The target is a DUF4440 domain-containing protein from Aquimarina.

Target sequence: MNAVDTIKELDHNWVQNYFNTDQKAFASYLHDDFTYTSNDYVFQKKEYLKHVALGKISVSAFDEEDIEITDFGYTALCKARVKNNTSKSDSQHKEFTLVWHFSGDEWKAIALYDNE

Starting nanobody, numbered sequentially along the chain: EVQLQASGGGFVQPGGSLRLSCAASGATFNLFVMGWFRQAPGKEREFVSAILNLFDETHYYADSVKGRFTISRDNSKNTVYLQMNSLRAEDTATYYCAWLDLSPHAPPKLYWGQGTQVTVSS

Structure prediction before any mutation:
């Protein structure tokens, strides 16, 4: 099984569910114990989904060449580095790390680290 | 600042056994992945085995080593072992251990240990 190609597809579909406002499908990719970590706070799955639905946390699409995937067998890191498009002064990078885990049946996202 | 020290490599004849150790100092949380990877000359690094402590402890193996290799850990020493039995020439490689810290308070950091050479030859 080629985890790199699989994770790219999972990430793409997960992001598409967000933009299509399919909250149920979006949430189905997340493990029950999923955690979201920002610099200032950690949310469990329910609170993360609430903040996403309220528009307080956004989900970014990124191009394939901006993604670095580390294959750990049944765990994979999908790291992306994106430009902050709201500032004109200095280029600032926002780094996301999404952790995927395969339990033997399916891949689920177990953690998202949203660094500034 | 996790530091990884891998050891236990060496020369062995086909059919023999080796036990690799990877000691991780500086680990602070219960959520982690520790894995073994290998790289033969001219080939890409490939997954061998991993032990995960995410929700429950689970063990994973590449198909090529399943049934021959066993991963285990000693939590009191933060050490992971790879018992390699029924070794074959194709297992010849530099073996690397890696640690992935999944602490909720910081971005995941992937640490790599120094390689340890395993050579299987008659």
């Amino acid at each position: 099984m080629n985890a790199v190609d699989t994770i790219k597809e999972l990430d793409h579909n997960w992001v598409q569910n967000y933009f299509n406002t399919d909250q149920k499908a979006f949430a189905s990719y997340l493990h029950d114990d999923f955690t979201y970590t920002s610099n200032d706070y950690v949310f469990q799955k329910k609170e993360y989904l609430k903040h996403v639905a309220l528009g307080k946390i956004s989900v970014s699409a990124f191009d394939e060449e901006d993604i670095e995937i580390t294959d750990f067998g049944y765990t994979a890191l999908c790291k992306a580095r994106v430009k902050n498009n709201t500032s004109k002064s200095d280029s600032q990078h926002k780094e996301f790390t999404l952790v995927w885990h395969f339990s033997g049946d399916e891949w689920k996202a177990i953690a998202l680290y949203d660094n500034e | 600042e996790v530091q990884l020290q891998a050891s236990g490599g060496g020369f062995v004849q086909p059919g023999g056994s080796l036990r690799l150790s990877c000691a991780a100092s500086g680990a602070t949380f219960n959520l982690f992945v520790m894995g073994w990877f290998r790289q033969a000359p001219g080939k890409e690094r490939e997954f061998v085995s991993a032990i995960l402590n995410l929700f429950d402890e689970t063990h994973y193996y590449a198909d090529s080593v399943k049934g021959r290799f066993t991963i285990s850990r000693d939590n009191s020493k933060n050490t992971v072992y790879l018992q390699m039995n029924s070794l074959r020439a194709e297992d010849t490689a530099t073996y690397y251990c890696a640690w992935l810290d999944l602490s909720p308070h910081a971005p995941p950091k992937l640490y790599w240990g120094q390689g340890t050479q395993v050579t299987v030859s008659s």

All structures and outcomes here were computed, and none has been confirmed by experiment.

The first design made the substitutions Ala98Trp/Leu100Asn in the binder's CDR3. Both original residues lay against the target's Phe72, and Leu100 also reached Leu77. The pair presumably made the binder far inferior to the starting design, and no reliable complex emerged. Tryptophan may have crowded Phe72, or asparagine may have been too polar for this hydrophobic patch.

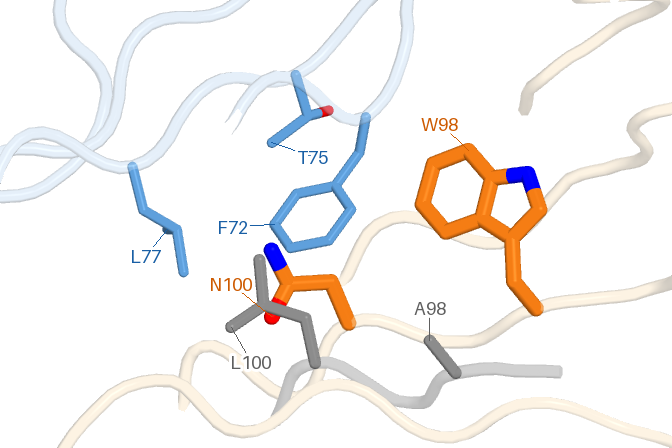
Ala98Trp/Leu100Asn near the target's Phe72, Thr75 and Leu77, with old side chains gray, new ones orange and target residues blue. Here and below, any dashes link polar atoms that lie close in one sampled model; the text follows the consensus of the predictions, so the two can differ.

Gly35Arg/Pro108Thr changed a CDR1 glycine that grazed the target's Phe72 and a CDR3 proline that rested on its Thr97 and Tyr113. The predicted result was much poorer binding. The model could not place this binder with confidence. There may be no room for a long, charged side chain at position 35, and losing the proline could have loosened CDR3.

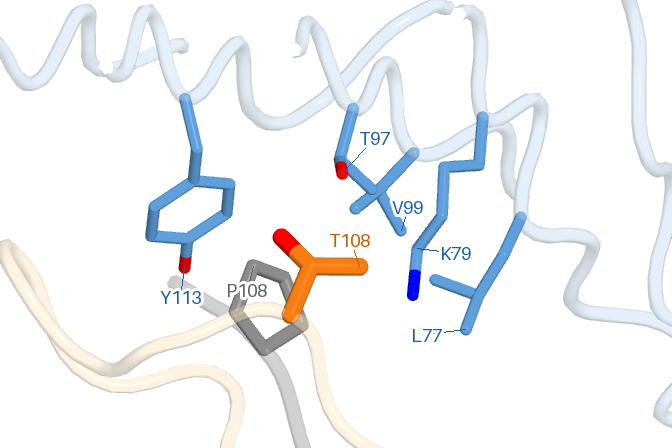
Pro108Thr, laid onto the earlier design's pose, near the target's Leu77, Thr97 and Tyr113.

Leu100Asn/Leu110Gly replaced two CDR3 leucines that both contacted the target's Phe72, with Leu100 also meeting Leu77. With these substitutions, predicted binding weakened sharply, and the docking was again uncertain. A polar amide and a residue with no side chain would both strip nonpolar cover from Phe72, which probably mattered.

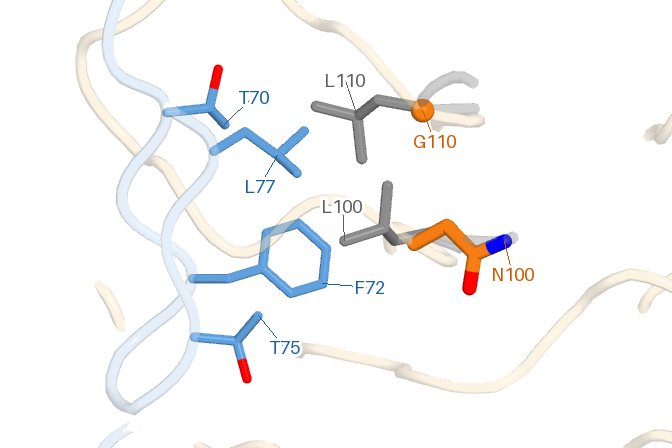
Leu100Asn/Leu110Gly, laid onto the earlier design's pose, near the target's Phe72 and Leu77.

In Leu52Phe/Pro107Lys, the original CDR2 leucine only brushed the target's Thr75 and His101, while the CDR3 proline sat against Asn115. Versus the starting design, this variant was predicted to be the stronger binder, and it became the running best. Phe52 settled against the target's Tyr74, Thr75 and His101. Lys107 hydrogen-bonded to the Asn115 backbone and lay along Asn115 and Glu116, although the binder's Leu54 lost its packing against the target's Ile110. The ring probably filled space that leucine had left open, and lysine suited the acidic end of the target chain, but their contributions could not be separated.

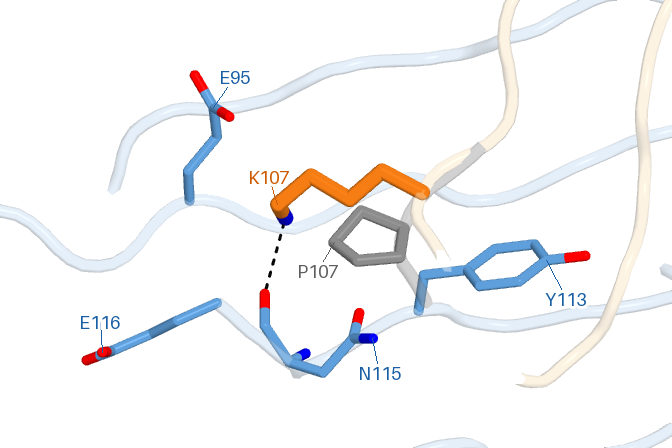
Pro107Lys near the target's Glu95, Asn115 and Glu116.

Ser103Ile/Lys107Ile altered a CDR3 serine in light contact with the target's Tyr113 and the lysine that engaged Asn115 and Glu116. Binding was expected to fall steeply relative to the running best. No dependable binding mode was found. Isoleucine cannot make the side-chain hydrogen bonds of lysine, and its branching at position 103 may have disturbed the loop beside Tyr113.

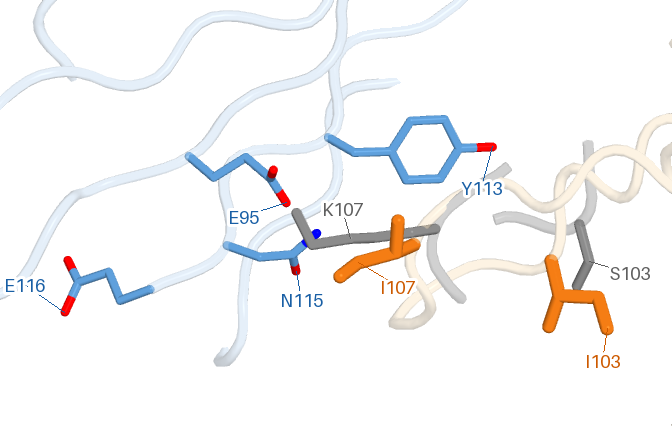
Ser103Ile/Lys107Ile near the target's Tyr113, Asn115 and Glu116.

Lys107Pro/Pro108Ala restored the original proline in place of the lysine bonded to the target's Asn115, and replaced its neighbor, which lay on Leu77, Thr97 and Tyr113. In the model, this appeared to leave the binder worse at binding the target, with its position unresolved. Proline at 107 had been compatible with a defined complex in the starting design, which casts suspicion on Pro108Ala, though the lost lysine may also have counted.

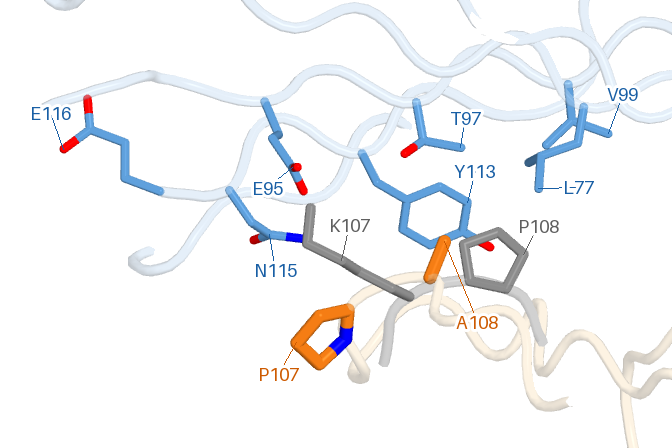
Lys107Pro/Pro108Ala near the target's Thr97, Tyr113 and Asn115.

Ala106Gln changed a single CDR3 residue at the fringe of the target's Tyr113 and Asn115. It presumably made the binder far superior to the running best, and it was carried forward. Gln106 touched those residues just as lightly, so its own contacts did not explain the gain. Elsewhere, the binder's Phe52 shifted from Tyr74 to the target's Ile110, Tyr60 gained a hydrogen bond to the target's His101, and Leu54 drew away from that histidine. An indirect adjustment of the whole fit is one possible explanation.

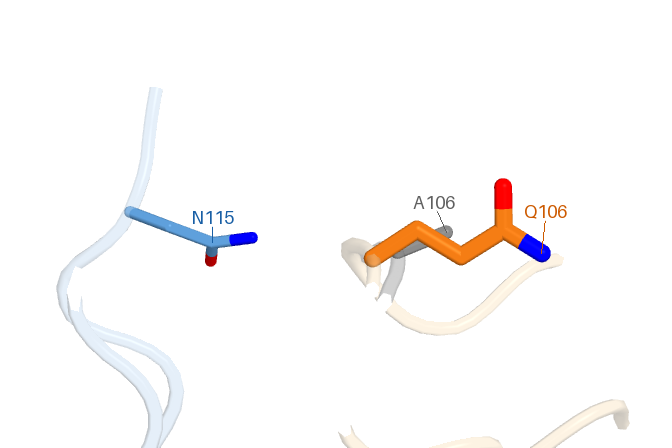
Ala106Gln beside the target's Asn115.

Asn53Ser/Pro108Ala combined a CDR2 position that had no persistent target contact with the proline lying on the target's Leu77, Thr97 and Tyr113. The prediction came down to poorer binding. Ser53 stayed clear of the target, and Ala108 kept only Tyr113. The smaller side chain probably covered too little of the strand surface, although an effect of Ser53 on CDR2 shape could not be excluded.

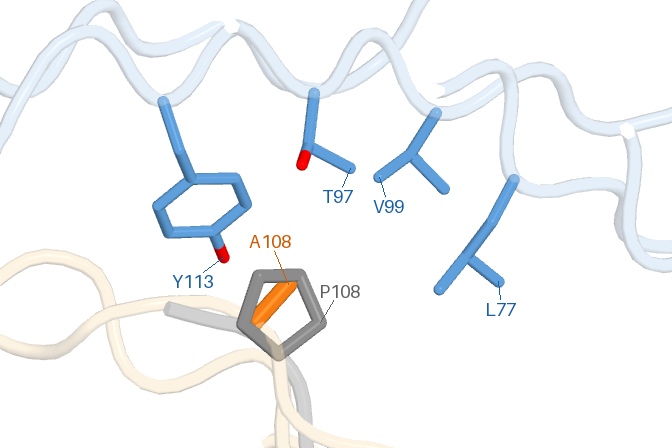
Pro108Ala near the target's Leu77, Thr97 and Tyr113.

Pro108Ala/Lys109Glu made the same proline substitution and reversed the charge of the next CDR3 residue, which had no lasting contact with the target. With this pair, modelled binding weakened greatly. Ala108 again kept only Tyr113, and Glu109 made no stable contact. The binder's Lys107 lost its bond to the Asn115 backbone and its contact with Glu116, while Phe52 moved from the target's Ile110 to Tyr74 and Thr75. Added negative charge near an acidic part of the target may have compounded the loss of the proline.

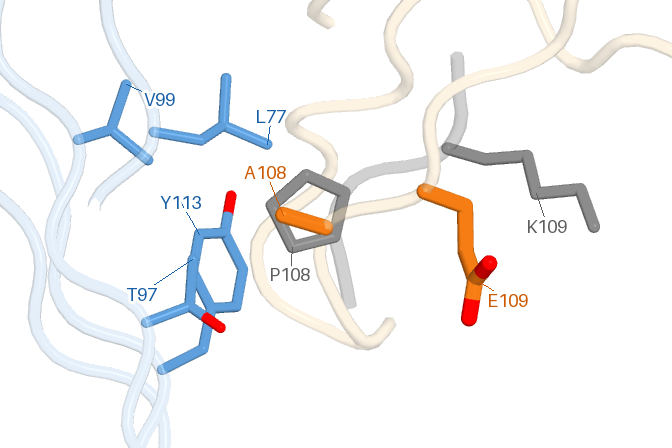
Pro108Ala/Lys109Glu with the target's Leu77, Thr97 and Tyr113.

Ser103Ile/Lys107Ser changed the serine beside the target's Tyr113 and the lysine that reached Asn115 and Glu116. Versus the running best, this variant was probably a much weaker binder. The model again failed to settle on a complex. Ser103Ile had now given this result with both a nonpolar and a polar residue at 107, suggesting that position 103 tolerates branching poorly, but both designs had also given up the lysine.

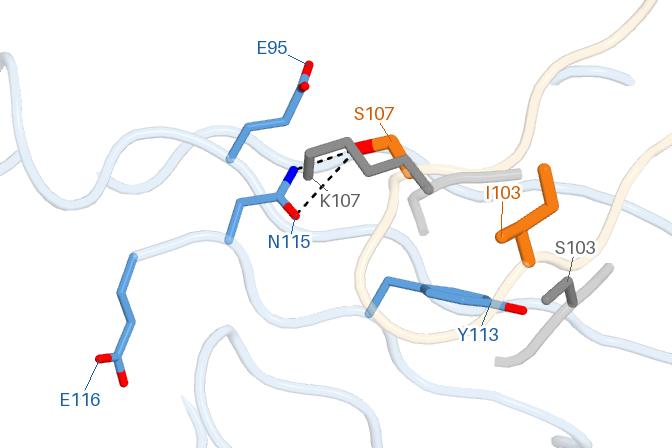
Ser103Ile/Lys107Ser near the target's Tyr113, Asn115 and Glu116.

Leu100Ile/Leu110Ile reshaped the binder's two leucines on the target's Phe72, the first of which also met Leu77. Binding was expected to stay about level with the running best, which was retained. Ile100 kept Phe72, while the binder's Ile110 moved to the target's Thr70 and Leu77. The binder's Val33, Leu54 and Lys107 picked up the target's Thr75, Ile110 and Tyr113, respectively, and Lys107 left Glu116. The patch seemed to accept different shapes as long as it stayed under nonpolar cover.

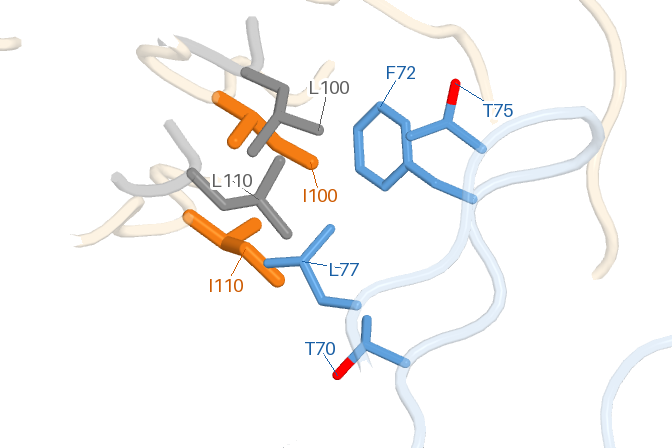
Leu100Ile/Leu110Ile near the target's Thr70, Phe72 and Leu77.

Leu54Val/Asp56Glu made two conservative changes in CDR2, where the leucine just reached the target's Ile110 and the aspartate had no regular contact. In the model, the pair appeared to leave the binder better at binding the target, and it became the running best. Val54 and Glu56 remained as peripheral as their predecessors, while the binder's Val33 gained contact with the target's Thr75. The loop may have seated more comfortably, but the contacts offered little explanation.

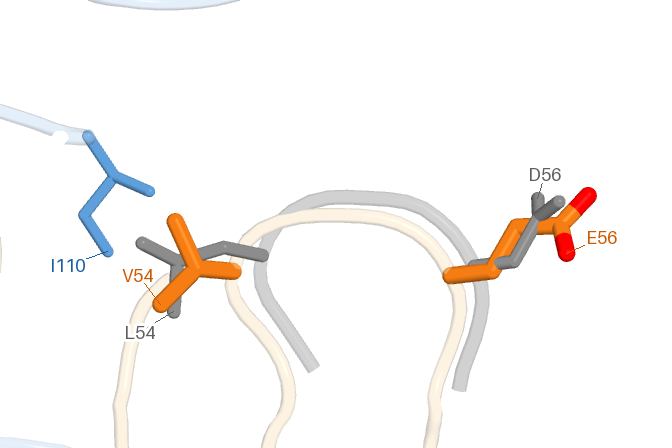
Leu54Val/Asp56Glu near the target's Ile110.

Phe55Gly/Pro108Gln removed a CDR2 ring that lay across the target's His31, Asp33 and Ile110, along with the proline on Thr97 and Tyr113. This presumably made the binder far inferior to the running best. Gly55 only skimmed Asp33, whereas Gln108 kept the proline's partners. Hydrogen bonds also disappeared from the binder's Tyr60 to the target's Phe102 backbone, and from Lys107 to the Glu95 and Asn115 backbones. Losing the ring and freeing CDR3 may have loosened both sides of the interface.

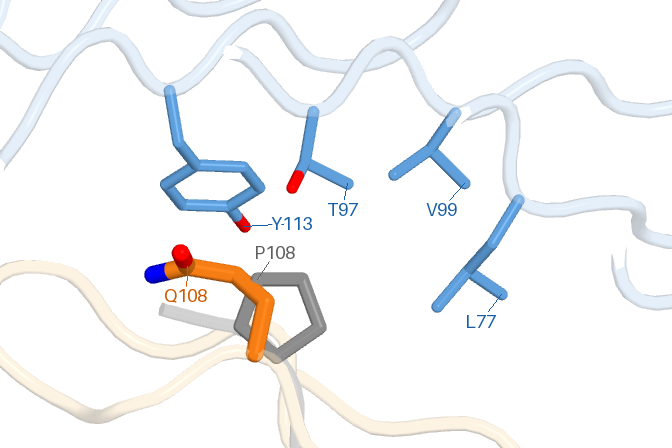
Pro108Gln near the target's Thr97 and Tyr113.

Phe55Ser changed only the ring that covered the target's His31, Asp33 and Ile110. The computed outcome was much poorer binding. Ser55 stayed against Asp33 and hydrogen-bonded to it, but no longer reached His31 or Ile110. As a lone substitution, it showed that the model depended on Phe55, probably because a small polar group could not replace its broad packing surface.

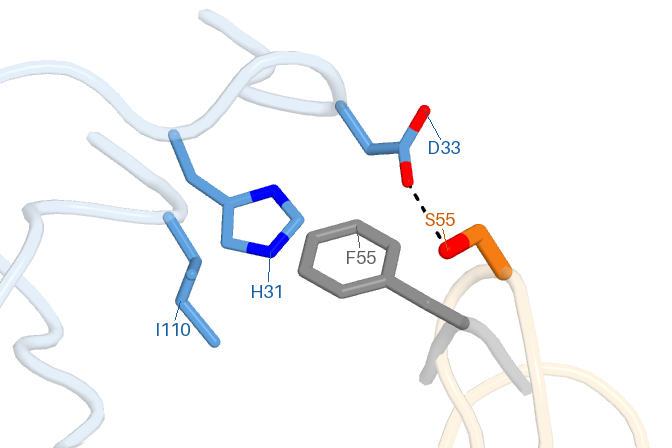
Phe55Ser near the target's His31, Asp33 and Ile110.

Gly35Pro/Phe52Ile altered the CDR1 glycine at the edge of the target's Phe72 and the CDR2 ring on His101 and Ile110. With these substitutions, predicted binding weakened severely. Pro35 pressed against Phe72, and the binder's Phe47 joined it while Val33 and Ala98 lost contact. Ile52 met Tyr74 and His101, leaving the target's Ile110 to Val54, and Tyr60 lost its hydrogen bond to His101. Proline may have disrupted the site that receives Phe72, and isoleucine may have been a poor replacement for the ring.

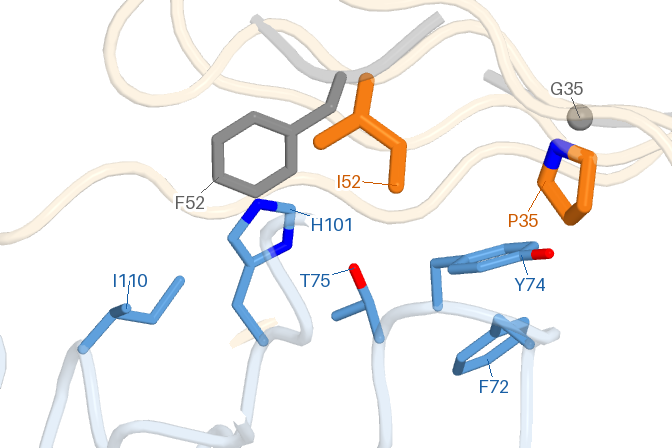
Gly35Pro/Phe52Ile near the target's Phe72, Tyr74, His101 and Ile110.

Phe52Leu/Phe55Tyr changed both CDR2 rings, the first on the target's His101 and Ile110 and the second on His31, Asp33 and Ile110. Versus the running best, this variant was likely to be a far weaker binder. Leu52 kept only His101. Tyr55 preserved the old contacts and added a hydrogen bond to the target's Ile110 backbone. Reduced packing at 52 was a plausible cause, though the new hydroxyl could also have cost more to bury than its bond returned.

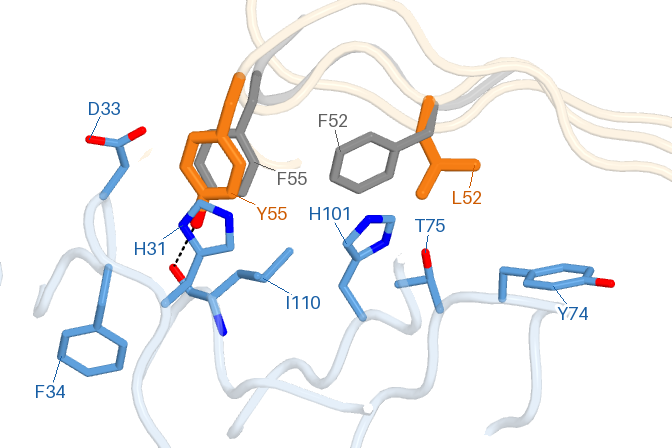
Phe52Leu/Phe55Tyr near the target's His31, Asp33, His101 and Ile110.

Phe52Tyr/Leu102Ile added a hydroxyl to the ring on the target's His101 and Ile110, and changed a CDR3 leucine that contacted Val99 and bonded through its backbone to Tyr113. Binding was expected to decrease greatly relative to the running best. Tyr52 hydrogen-bonded to the target's Phe72 and Tyr74 backbones and lay against Tyr74, Thr75 and His101, but left Ile110. Ile102 kept the leucine's contacts, yet Lys107 lost its bonds to the Glu95 and Asn115 backbones. The hydroxyl may have pulled the ring out of position, or branching at 102 may have shifted CDR3.

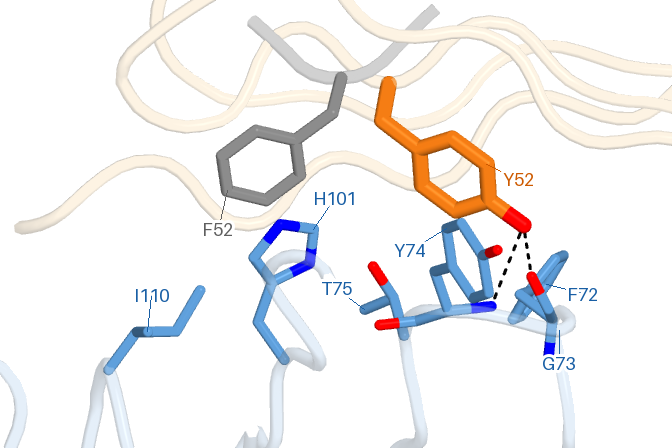
Phe52Tyr near the target's Phe72, Tyr74, Thr75, His101 and Ile110.

The best design overall carried Leu52Phe/Leu54Val/Asp56Glu/Ala106Gln/Pro107Lys. It was predicted to bind far better than the starting nanobody, with a confidently modelled interface.

Final sequence: EVQLQASGGGFVQPGGSLRLSCAASGATFNLFVMGWFRQAPGKEREFVSAIFNVFEETHYYADSVKGRFTISRDNSKNTVYLQMNSLRAEDTATYYCAWLDLSPHQKPKLYWGQGTQVTVSS

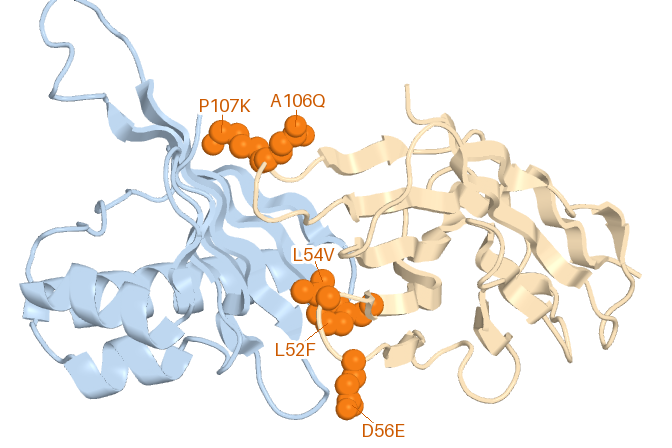
The whole final complex, with the target pale blue, the binder pale orange and the side chains that differ from the start as orange spheres.

The predictions favored a nonpolar enclosure for the target's Phe72, formed by the binder's Val33, Phe37, Ala98, Leu100 and Leu110. Isoleucine was tolerated at 100 and 110, and the best design kept Gly35 and Ala98 small. Around the target's His31, Asp33, His101 and Ile110, they favored phenylalanine at binder positions 52 and 55, supported by hydrogen bonds from Tyr60. Along the target's Tyr113 and chain end, they favored the binder's Leu102, Ser103 and Pro104 making backbone hydrogen bonds, Pro108 covering Thr97 and Tyr113, and Lys107 reaching Glu95, Asn115 and Glu116. Gln106 and the Val54/Glu56 pair helped without an evident direct role.

The predictions argued most clearly against a small polar residue at binder position 55. Evidence from paired substitutions also discouraged bulk at 35 or 98, polarity at 100, isoleucine at 103, negative charge at 109, and replacing Phe52 or Pro108. New hydrogen bonds at 52 or 55 never rescued predicted binding when nonpolar contacts were given up.